Client: The target is the bacterial outer membrane lipoprotein Blc: MKIYWFLLVFCFYGCTISLDGPEQPVKYVDLEKFMGKWYVIAFTPTFVDEGAENGIETYRLGEDGNIEIEYTFSIDGEFESHLQTGIVQPEPSNAKWRLKYNWLLSFDYYLIVEIDPEYEYTVIGVPDRSYVWVMSREKKMDEKLLVEILTRLKERGYDMEKIERMKFST

The starting minibinder is: PPPLTPAERAAIEARMFALSEEQQSALDQLEDVSKNDGGSPAGKARAAQLRRELRLAGEAFRDLEDRLKAYQ

Consultant: All structures and effects on binding here are predictions from modelled interfaces, not measurements.

Client: What do E13W, R52N and R62L do together?

Consultant: The mutant ranks far worse. In the starting binder, Glu13 rests on target Trp103, Arg52 forms a salt bridge with target Glu78, and Arg62 touches target Leu83 and hydrogen-bonds to the Gln84 backbone. Losing those arginine bonds may matter, but the mutant cannot be placed reliably, and no single mutation can be blamed.

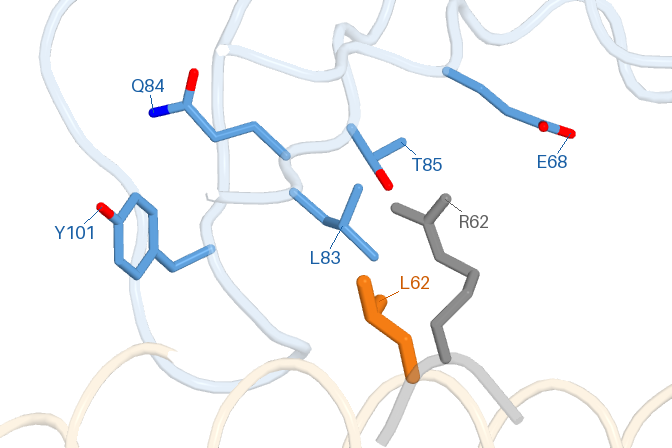
R62L near target Leu83, Gln84 and Thr85, with the old side chain gray, the new one orange and target residues blue. Dashes in these pictures mark polar contacts in a single prediction; the discussion ignores those that don't recur across predictions.

Client: What about E31R, in the first helix?

Consultant: It is predicted to be tolerated, with no real change. Arginine lies against target Phe47 as glutamate does, suggesting that this contact cares little about charge. Elsewhere, binder Leu27 leaves target Leu105 and the Arg52 salt bridge disappears. The parent sequence stays.

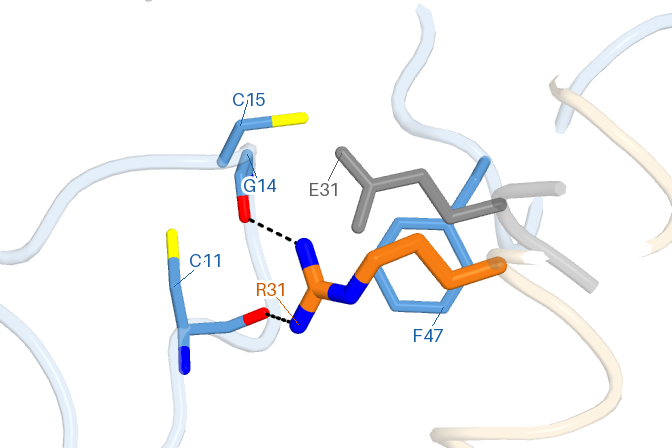
E31R beside target Phe47 and Cys15.

Client: And L30F next door?

Consultant: By the model, it is much less likely to bind. Binder Leu30 nestles against target Phe47 and Val48, whereas the mutant has no dependable placement. Both side chains are hydrophobic, so the rigid ring may simply fit poorly.

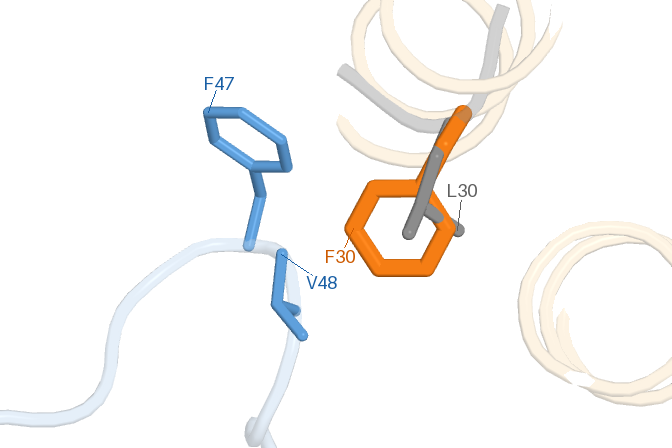
L30F overlaid on the parent's pose, near target Phe47 and Val48.

Client: How does F17Y with R52V fare?

Consultant: It ranks worse. Binder Phe17 sits against target Trp103 and Leu104, where tyrosine would bring a hydroxyl to a greasy patch, and valine cannot keep Arg52's salt bridge. Either could contribute, though the mutant's binding mode is uncertain.

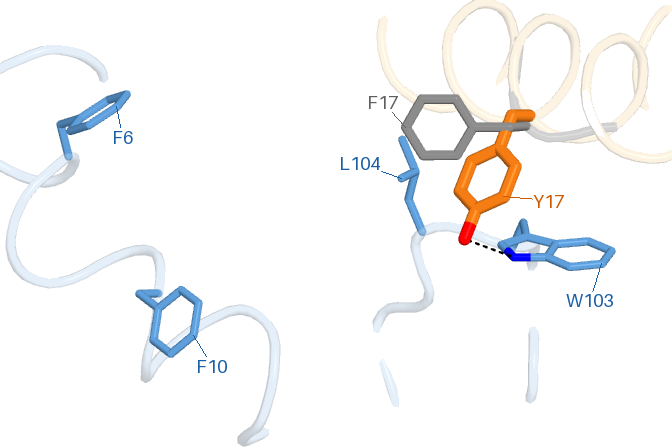
F17Y near target Trp103 and Leu104.

Client: What happens with L27K?

Consultant: It is computed to be strongly unfavorable. Binder Leu27 contacts target Tyr101 and Leu105, and a charge is probably costly among those largely nonpolar side chains. The model offers no trustworthy arrangement to confirm this.

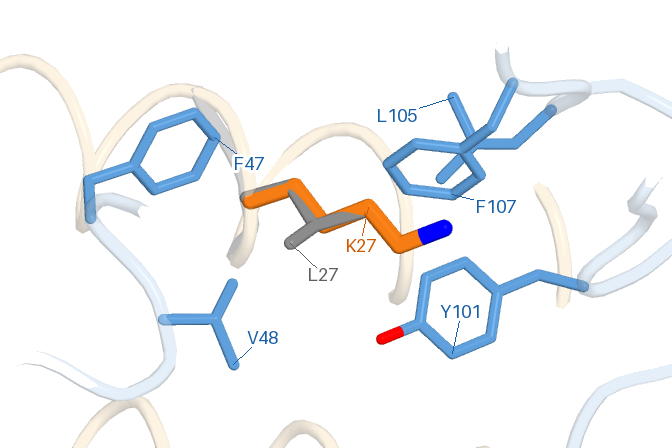
L27K overlaid on the parent's pose, near target Phe47, Tyr101 and Leu105.

Client: What about R62Y, in the second helix?

Consultant: This mutant ranks better and becomes the parent sequence. Tyrosine keeps arginine's contact with target Leu83, lies along Gln84, and hydrogen-bonds to the Thr85 side chain and the backbones of Thr85, Lys100 and Tyr101. A ring with a polar tip seems well suited to these strands. Binder Glu65 also gains a salt bridge to target Lys100, while binder Phe17 and Leu27 reach target Trp5 and Phe47, respectively.

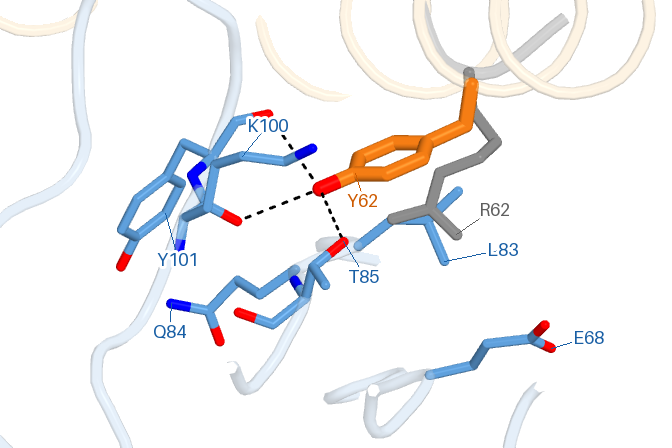
R62Y among target Leu83, Gln84, Thr85, Lys100 and Tyr101.

Client: Suppose we add L27Q, L30W and E59D.

Consultant: The combination is predicted to be severely damaging. Binder Leu27 and Leu30 both meet target Phe47, while Glu59 only grazes target Leu83. Making one leucine polar and the other bulky plausibly spoils the hydrophobic fit, but the mutations are not separated and no reliable complex emerges.

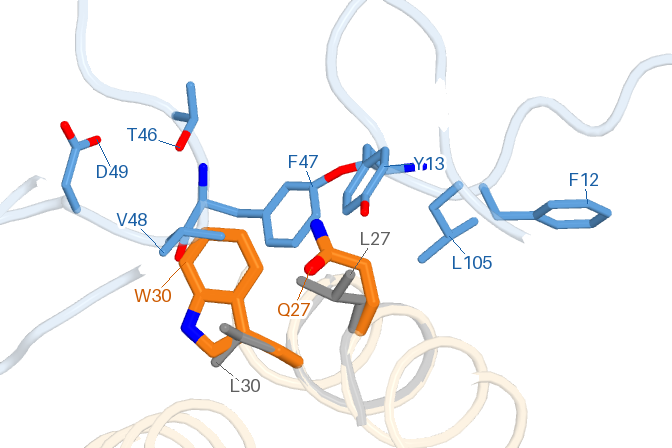
L27Q and L30W overlaid on the parent's pose, around target Phe47 and Val48.

Client: And S34H with E59H?

Consultant: The pair is computed to be favorable, and both carry forward. Binder His34 keeps serine's hydrogen bond to target Glu50 and adds contact with Glu50 and Phe47. Binder His59 settles against target Leu83, which glutamate only brushes, and hydrogen-bonds to the side chain and backbone of Ser81. Histidine's ability to pack and bond at once may help at either site. Binder Arg55 also gains a bond to the target Phe79 backbone, while binder Phe17 leaves target Trp5.

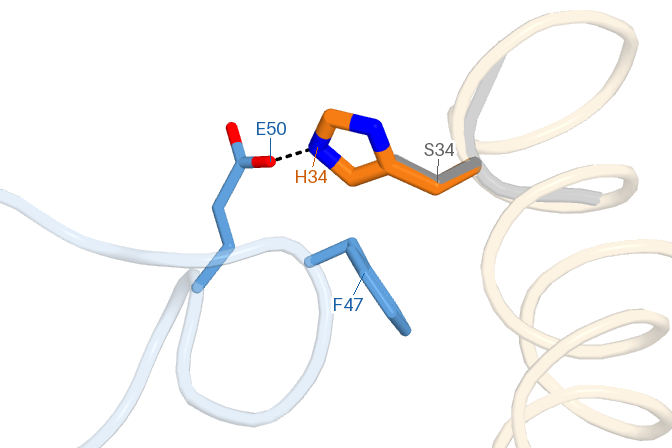
S34H beside target Phe47 and Glu50.

Client: What comes of E21L, E31R and G38P?

Consultant: The model finds this mutant more likely to bind, making it the new parent sequence. Binder Leu21 makes hydrophobic contact with target Leu104, which glutamate hardly reaches. Binder Arg31 keeps the contact with target Phe47, and Arg55 loses its backbone bond. Loop position 38 has no lasting target contact either way, though proline could stiffen the loop. Leu21 is a plausible contributor, but the credit belongs to the set.

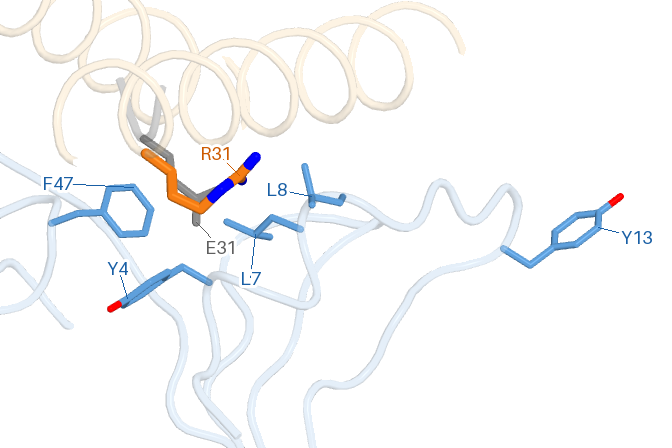
E31R near target Phe47 and Tyr13.

Client: How about R51H?

Consultant: It ranks worse. Binder Arg51 lies against target Ile75 and Glu80, forming a salt bridge with the latter. Histidine touches both, adds target Val48 and Phe73, and bonds to the Val48 backbone, but loses the salt bridge. Binder Ser20 and His34 also lose hydrogen bonds to the target Trp103 backbone and Glu50, respectively. The extra contacts apparently cannot repay those losses.

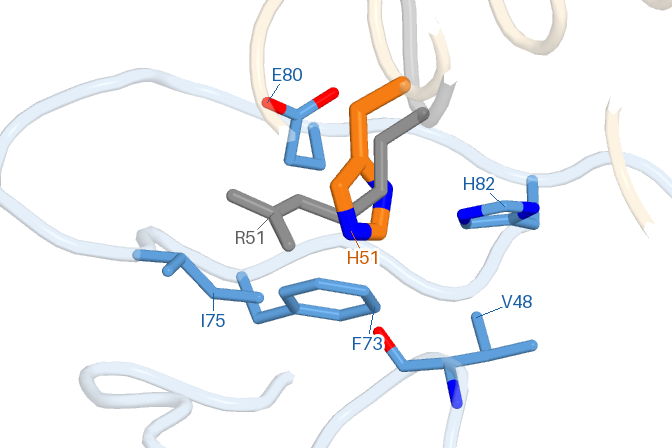
R51H among target Val48, Phe73, Ile75 and Glu80.

Client: What does Y62E do?

Consultant: The model makes it far less likely to bind. Glutamate keeps only the contact with target Leu83, giving up tyrosine's packing against Gln84 and its hydrogen bonds to Thr85 and Lys100. It probably lacks the reach and flat surface to span these strands.

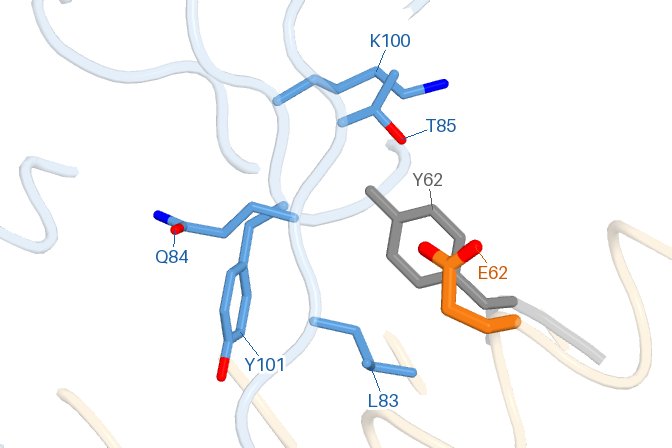
Y62E near target Leu83, Gln84, Thr85 and Lys100.

Client: And A18E, A47M and F61W together?

Consultant: They rank about level with the parent sequence, which is retained. Binder positions 18 and 47 stay clear of the target, and Trp61 meets target Asn102 and Trp103 just as phenylalanine does. A larger aromatic seems acceptable there, although binder Phe17 and Ser20 lose interactions with target Trp103, and binder Gln23 stops packing against target Asn102.

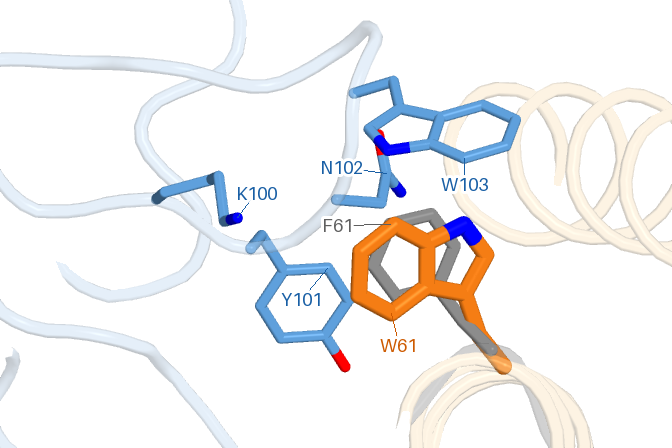
F61W beside target Asn102 and Trp103.

Client: What about L21I with F61L?

Consultant: That pair is computed to be highly unfavorable. Binder Ile21 no longer holds contact with target Leu104, and Leu61 only skims target Asn102 and Trp103. Binder Ser20 and Tyr62 lose bonds to the target backbone too. Both replacements are hydrophobic, so shape and reach probably matter, though their separate effects are unknown.

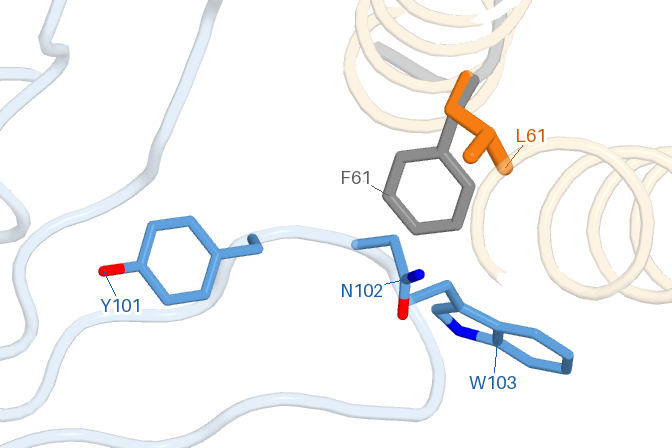
F61L near target Asn102 and Trp103.

Client: How do F17T and R51L turn out?

Consultant: Together they are predicted to be damaging. Binder Thr17 loses phenylalanine's contact with target Leu104 and scarcely reaches Trp103. Binder Leu51 touches target Val48 and Glu80 but gives up Ile75 and the salt bridge. That echoes the histidine result, although the lost ring at 17 could matter as much.

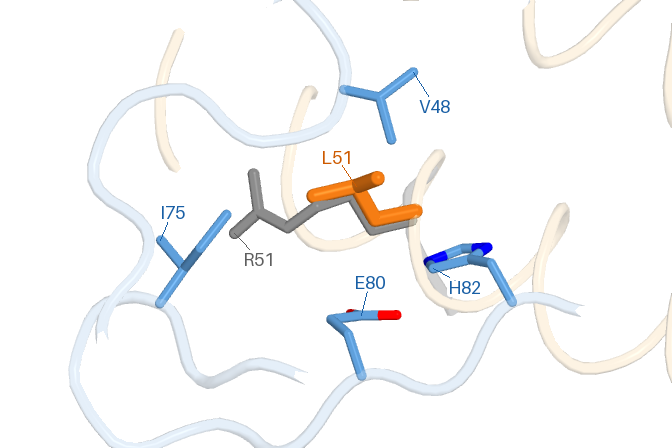
R51L among target Val48, Ile75 and Glu80.

Client: Suppose we try R51V, L54M and K69N.

Consultant: This mutant ranks much worse. The mutations remove the charges that pair binder Arg51 with target Glu80 and binder Lys69 with target Asp64, and alter the leucine resting on target His82. The lost salt bridges are a reasonable suspect, but the mutant's position on the target is too uncertain to tell.

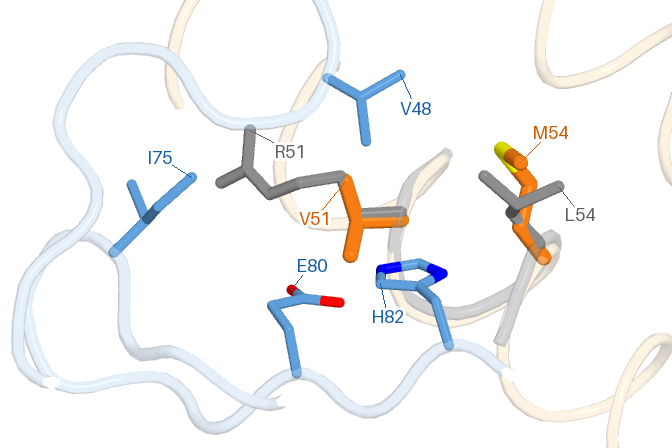
R51V and L54M overlaid on the parent's pose, near target Ile75, Glu80 and His82.

Client: And E13I, H59R and Y62R?

Consultant: They are predicted to be very damaging. Binder Ile13 still touches target Trp103. Binder Arg59 keeps target Leu83 but trades the Ser81 hydrogen bonds for a salt bridge with Glu70. Binder Arg62 returns to its starting contacts, losing the bonds to target Thr85 and Lys100, and binder Asp66 comes close to the like-charged target Glu68. Since tyrosine alone outranks arginine at 62, that reversal probably explains part of the drop.

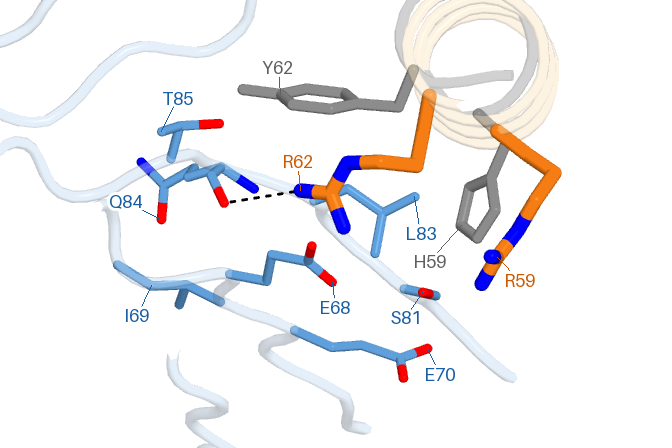
Y62R and H59R near target Glu70, Ser81, Leu83, Gln84 and Thr85.

Client: Which design comes out best overall?

Consultant: The one carrying E21L, E31R, S34H, G38P, E59H and R62Y. It ranks far better than the start, and its interface is predicted with confidence.

Its sequence is: PPPLTPAERAAIEARMFALSLEQQSALDQLRDVHKNDPGSPAGKARAAQLRRELRLAGHAFYDLEDRLKAYQ

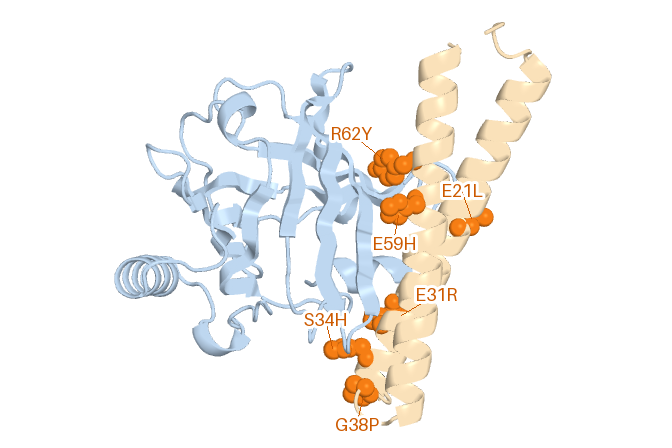
The final complex, with the target pale blue, the binder pale orange and side chains that differ from the start as orange spheres.

Client: So what does this target want from a binder?

Consultant: On the first helix, the predictions favor hydrophobic side chains of suitable shape: Phe17 and Leu21 against the target's Trp103 and Leu104 loop, and Leu27 and Leu30 by target Phe47. Binder position 31 accepts either charge, and Ser20 and Gln23 supply hydrogen bonds to target Trp103 and Asn102.

On the second helix, they favor Tyr62, the clearest individual gain, bonding to target Thr85 and Lys100. They also favor Arg51 opposite target Glu80, and an aromatic at 61 beside target Trp103. Binder His34 and His59, supported only as a pair, combine packing with hydrogen bonds to target Glu50 and Ser81. Binder Glu65 and Lys69 add salt bridges whose individual value is untested.

The predictions argue against lysine at 27, a bulky ring at 30, losing arginine at 51, and a charged side chain in place of Tyr62. Less certainly, because other mutations accompany them, they also disfavor glutamine at 27, isoleucine at 21, and shrinking the aromatics at 17 and 61.